# Fitting a nanobody to a Burkholderia antitoxin domain

The target is a Burkholderia protein containing an antitoxin Xre/MbcA/ParS-like toxin-binding domain; the sequence here may cover just one domain.

Target sequence: MIELEQYYGGDESWEKFSSLFSKYIDLPEVKELAADLNGHIDLAYTIYWVAGPKSAKKWIDSNVPALDGIRPVDCVNDPELVKRLRECLMRMPS

Starting binder, a 124-residue nanobody (VHH): QVQLQESGGGLVQPGGSLRLSCAASGFTVEDSNMSWVRQAPGEGREWVSGIMGGVGSTDYADSVKGRFTIARDNVKNTLYLLMDSLKSDDTAVYYCAKQELIEDGDTMDLGFSWGQGTQVTVSS

Folding the sequences together gives this model.
Amino acid sequence: MIELEQYYGGDESWEKFSSLFSKYIDLPEVKELAADLNGHIDLAYTIYWVAGPKSAKKWIDSNVPALDGIRPVDCVNDPELVKRLRECLMRMPS
Amino acid sequence: QVQLQESGGGLVQPGGSLRLSCAASGFTVEDSNMSWVRQAPGEGREWVSGIMGGVGSTDYADSVKGRFTIARDNVKNTLYLLMDSLKSDDTAVYYCAKQELIEDGDTMDLGFSWGQGTQVTVSS
């Protein structure tokens, strides 16, 4: 039971959560964010909504306490840090 | 400072309608990213709907799309959730949430301010 719950954990939840914001995928601002985020378009349009259009570019370049002071732009080259960034964003509604 | 007060919940039959309200003080609803989030008994929180500050672009979870409408009244500084075609699955405590961005020097934190919630019960 516990193993099955963990097995179906973060990646499925991330895909479900981030897909809510996929309608922003073609915005120039989102494409620009994606370029800064090593091509992670799902992170880009999710951050666009969560941090807001005015703050998203600044937030990805800021030290984030929930990420142990790491910047989102510094997470995107390490698969484990990408998971932490996703978890950080998913906690916004909770 | 920031305060959110939900109201309008209640007991309703399947197929019925409710309007939830979130009276806000200490900030301007029109300028803020605002959301409705719900939590059923024994479940985690589920994001239901959001409205982007400024232009007011709206988004909905697939489970409520076409049935729920998020709206704001900028004069009353109030957020609404209009719920139609209610189902037993919609039974939950509904919370109003304000996105917080906290900037301190070169750090920027994300968070939420929450209301106390309002109970919606859809009887079978």

The site on the target is largely helical. It includes the aromatic residues F21, Y24, Y48, W49 and W59, the lysines K23 and K58, and loop residues such as P53, N63, P65 and P93. The nanobody meets it with all three CDR loops and part of its framework. Numbering is sequential along each chain and follows no antibody scheme.

All structures and binding effects here are inferred by computation, not observed by experiment. Each mutant is made from the best design so far, called the template, and compared with it.

## 1. M52->G

Owing to M52->G, the complex is predicted to weaken. In the template, this CDR2 methionine lies against the target's Y24, Y48, W49 and P53. Glycine has no side chain to cover those rings, which probably explains the loss, although the mutant cannot be placed reliably on the target. The template keeps M52.

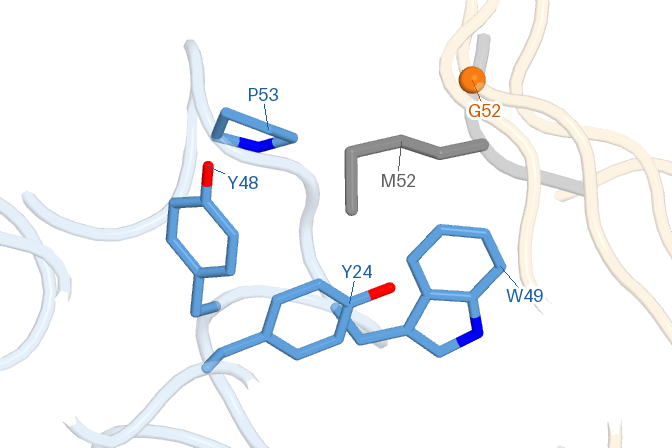
M52->G beside target Y24, Y48, W49 and P53, with old side chains in gray, new in orange and target residues in blue. These views use one predicted model apiece and draw its polar contacts as dashes; only those that persist from model to model count as bonds in the text.

## 2. T107->S

On this prediction, T107->S would make binding about the same. The CDR3 threonine touches the target's N63 and P65, while serine, one methyl group smaller, touches only P65. The packing against N63 therefore seems dispensable. The template is unchanged.

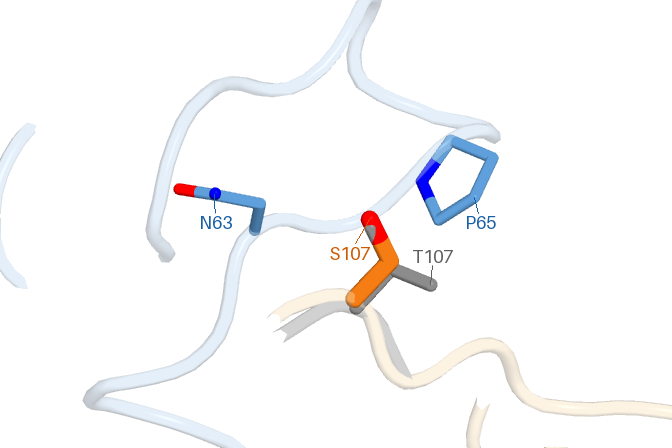
T107->S beside target N63 and P65.

## 3. M52->L

It would seem that M52->L leaves predicted affinity about where it was. Leucine loses the target's Y48 but still covers Y24, W49 and P53. Set beside the glycine result, this suggests that the position needs hydrophobic bulk more than methionine itself. With no gain, M52 stays.

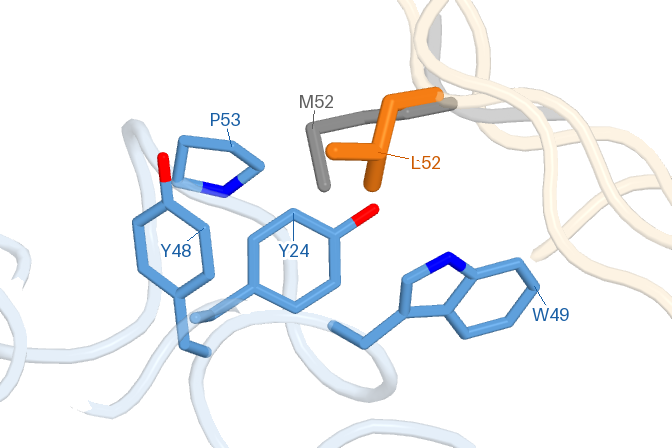
M52->L among target Y24, Y48, W49 and P53.

## 4. G50->T/L110->G

Provided G50->T/L110->G is present, the binder's hold is expected to loosen greatly. The template's G50 only grazes target W49, while its L110 rests on target V50 and W59. No trustworthy structure emerges for the mutant. Removing leucine could leave a hydrophobic gap, and threonine could crowd a tight spot, but the two effects cannot be separated. Both mutations are dropped.

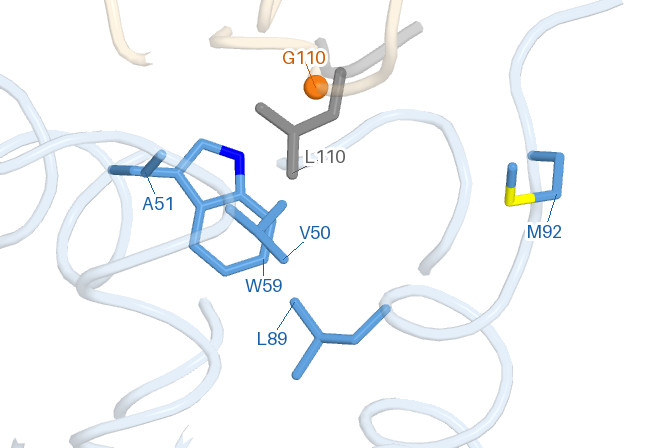
L110->G with target V50, A51, W59, L89 and M92.

## 5. S57->Y/F112->M

When S57->Y/F112->M is applied, modelled binding should persist roughly unchanged. Tyrosine trades serine's hydrogen bond to target Y24 for packing against Y24 and L27, and methionine takes over phenylalanine's contact with target M92. Among other shifts, binder D31 gains a salt bridge to target K54, while binder D59 loses its hydrogen bond to Y24. Gains and losses appear to cancel, and the template stands.

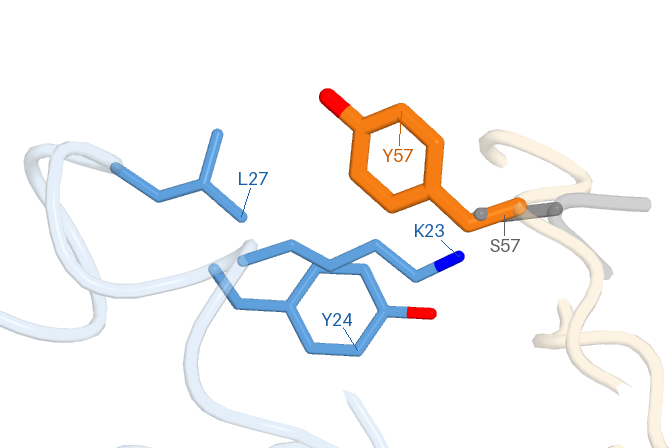
S57->Y near target K23, Y24 and L27.

## 6. D59->G/D106->N

The sequence containing D59->G/D106->N is predicted to bind about as tightly as the template. Binder D59 makes a salt bridge with target K23 and hydrogen bonds to Y24 and W49; glycine merely brushes K23. At binder position 106, asparagine keeps the backbone-to-backbone bond with target N63, but a second hydrogen bond disappears.

Neither mutation is kept, yet the pair suggests a lesson: polar contacts may add little overall, because both partners must shed water to form them.

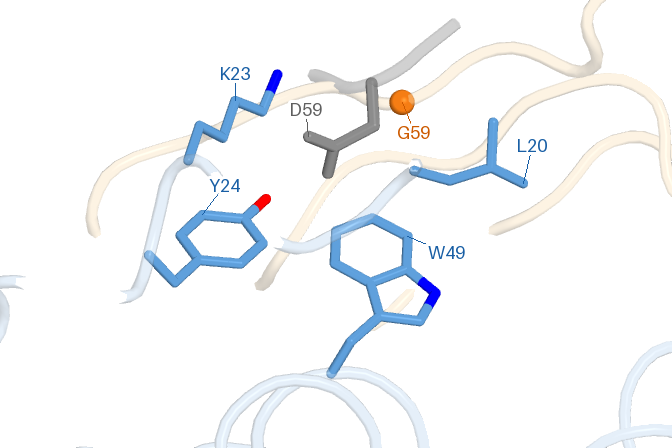
D59->G with target L20, K23, Y24 and W49.

## 7. S35->R/D109->N

With S35->R/D109->N, the modelled complex stays about as stable as before. Arginine lies against target W49, which serine hardly reaches, and asparagine preserves aspartate's contact with target P65. Binder L101 gains packing on target S55, K58 and W59, perhaps offset by losses that include binder S57's hydrogen bond to target Y24. The template remains.

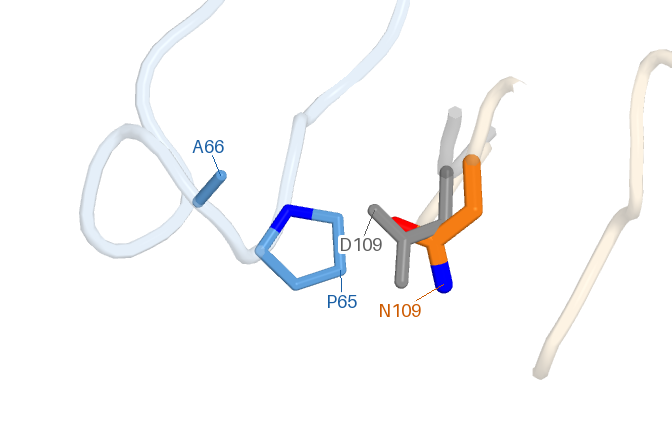
D109->N beside target P65 and A66.

## 8. N33->Y

On this prediction, N33->Y would make binding weaker. In CDR1, N33 hydrogen-bonds to the backbone of target W49. Such a bond demands the right reach and angle, which a much larger tyrosine probably cannot supply. The mutant's placement is too uncertain to confirm this, and N33 is retained.

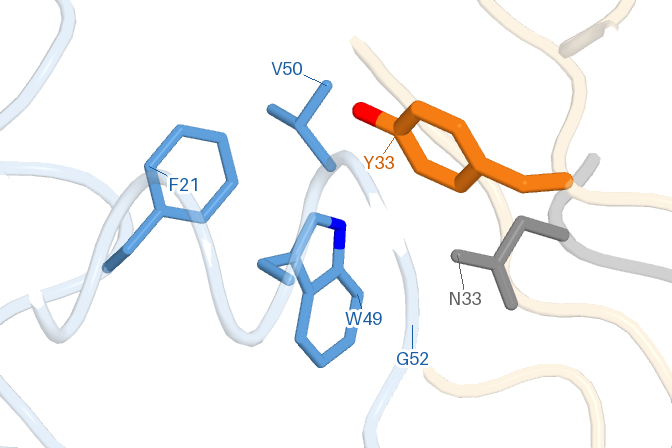
N33->Y with target F21, W49, V50 and G52.

## 9. N33->F/S35->M

It would seem that N33->F/S35->M leaves computed affinity lower. Both original residues sit by target W49, and the mutant has no dependable bound structure. Phenylalanine cannot reproduce asparagine's hydrogen bond, which agrees with the tyrosine result, though methionine may also contribute. Neither is adopted.

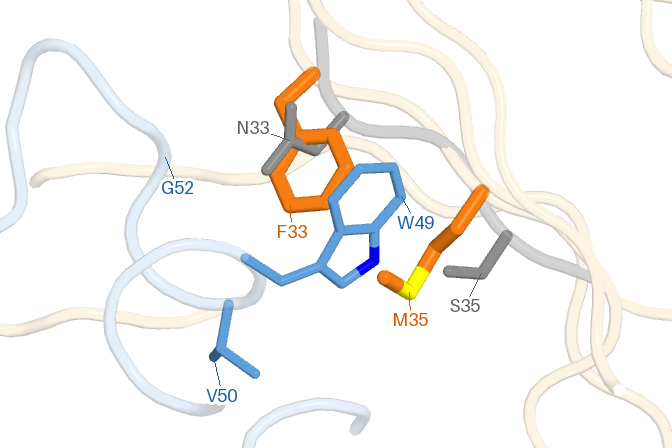
N33->F/S35->M near target W49, V50 and G52.

## 10. S57->Y

Provided S57->Y is present alone, the binder's hold is predicted to loosen. Serine's hydrogen bond to target Y24 is given up, and this time no reliable arrangement shows what replaces it. The same tyrosine is tolerated alongside F112->M in mutant 5, so its effect seems to depend on context, for reasons the contacts leave unclear. S57 stays.

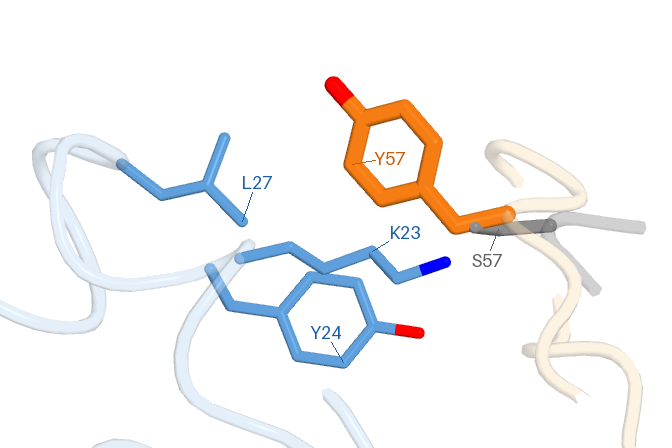
S57->Y beside target K23, Y24 and L27.

## 11. D109->I

When D109->I is applied, predicted binding should remain much the same. Isoleucine rests on target P65 just as aspartate does. Nearby, binder M108 gains contact with target S62, while hydrogen bonds to target N63 and W59 are lost. Charge at binder position 109 appears unimportant, and the template is unchanged.

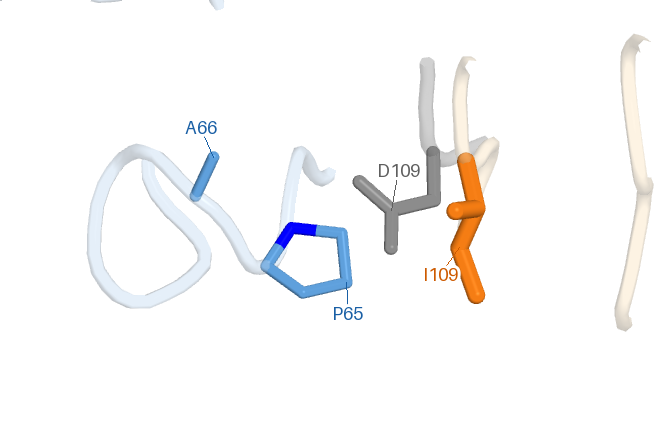
D109->I beside target P65 and A66.

## 12. T107->N

The sequence containing T107->N is computed to bind with similar tightness. Like serine earlier, asparagine keeps the contact with target P65 and gives up the one with N63. This position seems to accept several small polar residues, and T107 remains.

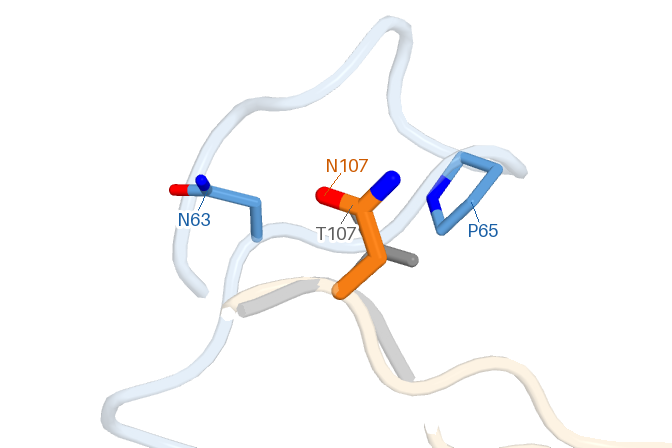
T107->N beside target N63 and P65.

## 13. S35->D/T58->S

Owing to S35->D/T58->S, the complex is expected to weaken. Binder S35 lies at the edge of target W49, and binder T58 bonds to target K23 through its backbone, which serine could in principle also do. A partly buried negative charge near W49 is thus a plausible cost. However, the mutant has no reliable structure and neither mutation is tested alone. Both are discarded.

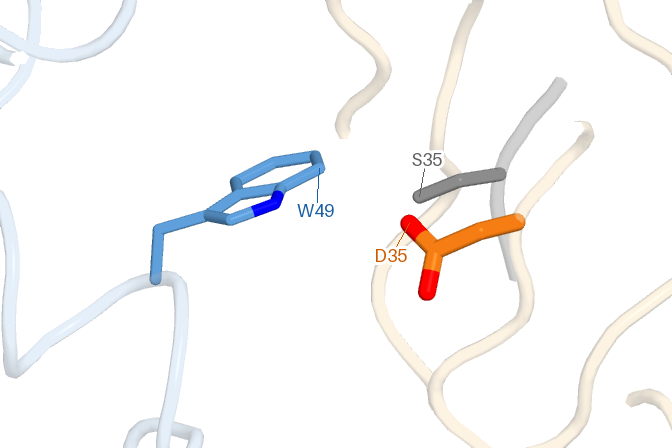
S35->D beside target W49.

## 14. D59->V

On this prediction, D59->V would make binding stronger. Aspartate's salt bridge to target K23 and hydrogen bonds to Y24 and W49 give way to valine packing against L20, K23 and Y24. This patch is mostly nonpolar, and even lysine offers a hydrocarbon stem. Valine probably covers it without the cost of dehydrating a carboxylate, consistent with mutant 6, where those polar contacts are scarcely missed. This mutant becomes the template.

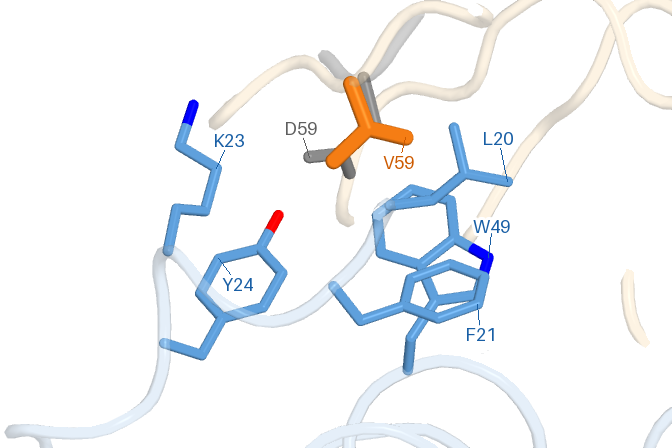
D59->V among target L20, F21, K23, Y24 and W49.

## 15. G53->E/L101->V

It would seem that G53->E/L101->V leaves predicted affinity higher. Binder G53 has no steady contact, whereas glutamate reaches the target's P53 and K54, where the nearby positive charge may suit it. At binder position 101, both leucine and valine only skim target S55. The new CDR2 contacts offer an explanation, but no mutant isolates either change. Both enter the template.

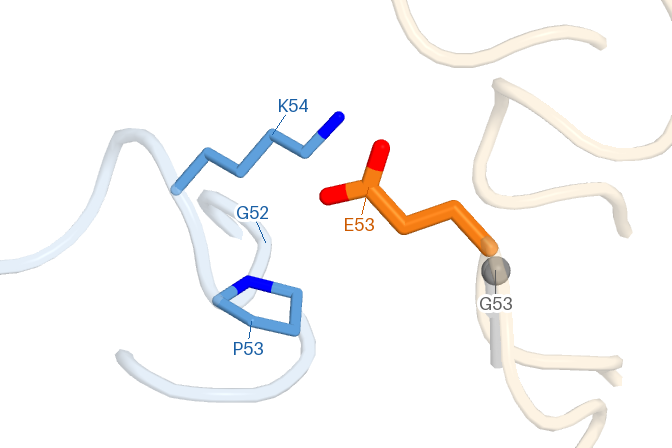
G53->E beside target G52, P53 and K54.

## 16. V59->W

Provided V59->W is present, the binder's grip is expected to hold about steady. In the current template, V59 contacts target F21, Y24 and W49. Tryptophan reaches L20, F21 and W49 instead, and binder S57 loses both its hydrogen bond and its packing with target Y24. The larger ring seems to trade one set of contacts for another, so valine stays.

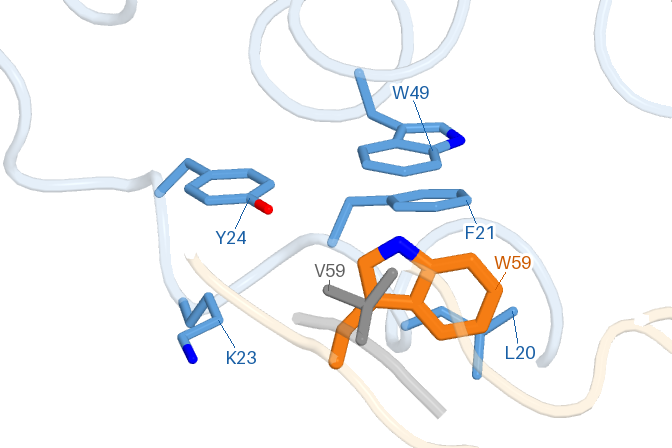
V59->W among target L20, F21, K23, Y24 and W49.

## 17. L110->I

When L110->I is applied, modelled binding should strengthen. Both isomers contact the target's A51, W59 and M92, while binder N33 gains packing against target W49. Isoleucine branches closer to the backbone and may fit this hydrophobic surface more snugly, although its unchanged partners do not establish why it helps. I110 joins the template.

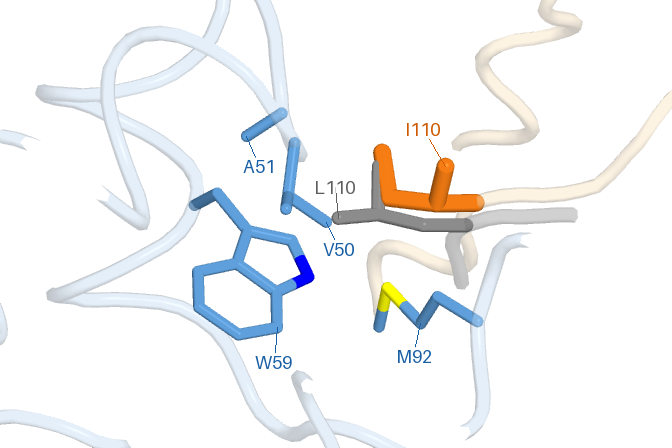
L110->I with target V50, A51, W59 and M92.

## 18. Q99->N/T107->S

The sequence containing Q99->N/T107->S is predicted to bind more loosely. Binder Q99 hydrogen-bonds to the backbone of target A51; the shorter asparagine bonds to the backbones of W49 and V50 instead. Serine keeps threonine's contact with target P65. Despite some new packing elsewhere, binder E53 loses its hold on target K54, and binder W47 leaves target P93.

Since T107->S alone is neutral in an earlier template, shortening residue 99 is the likelier cause. Neither mutation is kept.

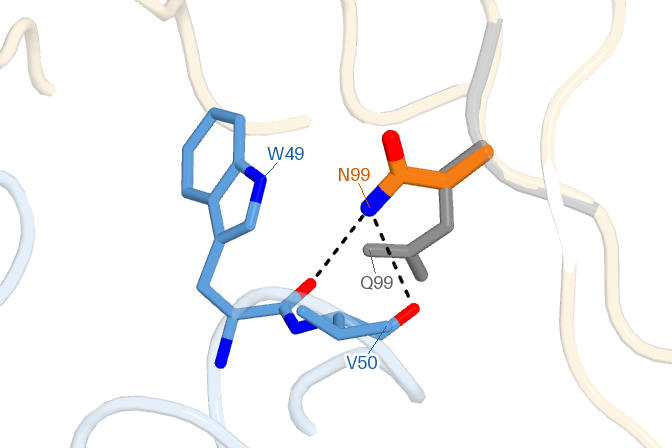
Q99->N near target W49 and V50, with the old binder overlaid on the new pose.

## 19. V59->W

Owing to V59->W, now in the template carrying I110, the complex is predicted to weaken. Tryptophan keeps valine's contacts with target F21, Y24 and W49 and adds L20, and binder W47 also gains packing. Yet binder S57 again parts from target Y24, and binder E53 loses its hydrogen bond to the backbone of target K54. The extra bulk apparently disturbs other contacts, an even trade in mutant 16 but a net cost here. Valine stays.

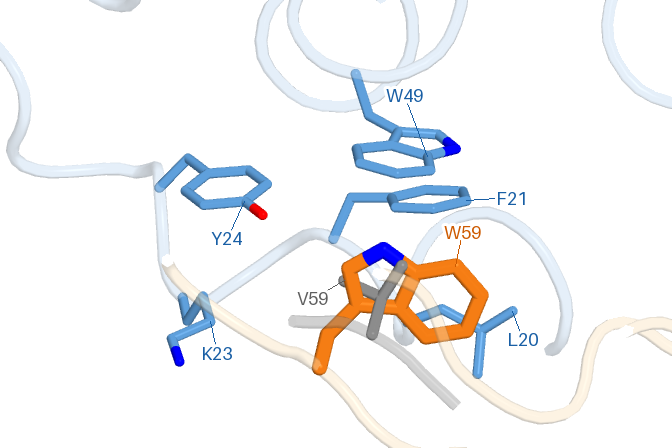
V59->W with target L20, F21, K23, Y24 and W49.

## What the target wants from a binder

The best design is mutant 17, which carries G53->E/D59->V/L101->V/L110->I. It is predicted to bind far better than the starting nanobody, and its interface is modelled with confidence.

Final sequence: QVQLQESGGGLVQPGGSLRLSCAASGFTVEDSNMSWVRQAPGEGREWVSGIMEGVGSTVYADSVKGRFTIARDNVKNTLYLLMDSLKSDDTAVYYCAKQEVIEDGDTMDIGFSWGQGTQVTVSS

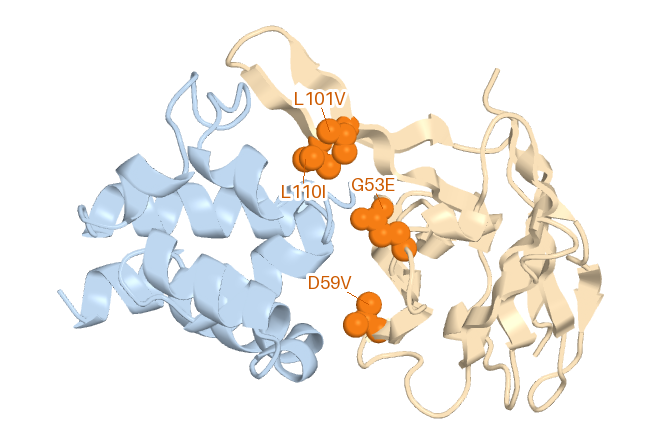
The whole final complex, with the target pale blue, the binder pale orange and side chains that differ from the start as orange spheres.

The predictions favor medium-sized hydrophobic side chains on two patches. In CDR2, methionine or leucine at 52 and valine at 59 cover the aromatic surface around target Y24 and W49. In CDR3, isoleucine at 110 meets target A51, W59 and M92, flanked by binder M108 and F112.

Around these patches, the models favor polar side chains of suitable reach: binder N33 and Q99 bond to the target backbone at W49 and A51, and binder S57 to target Y24. Binder E53, favored together with V101, extends the interface to target K54. The salt bridge from binder E103 to target K58 and the CDR3 backbone bonds to target N63 persist, though their worth is untested. Binder positions 107 and 109 tolerate the substitutions tried there alone.

The predictions argue against stripping the side chain from binder position 52, placing an aromatic ring at 33 or introducing tyrosine alone at 57. At 59, both aspartate and tryptophan can do worse than compact valine. Paired mutations also cast doubt on threonine at 50, glycine at 110, aspartate at 35 and asparagine at 99. Overall, the favored binder covers the nonpolar patches without displacing the hydrogen bonds around them.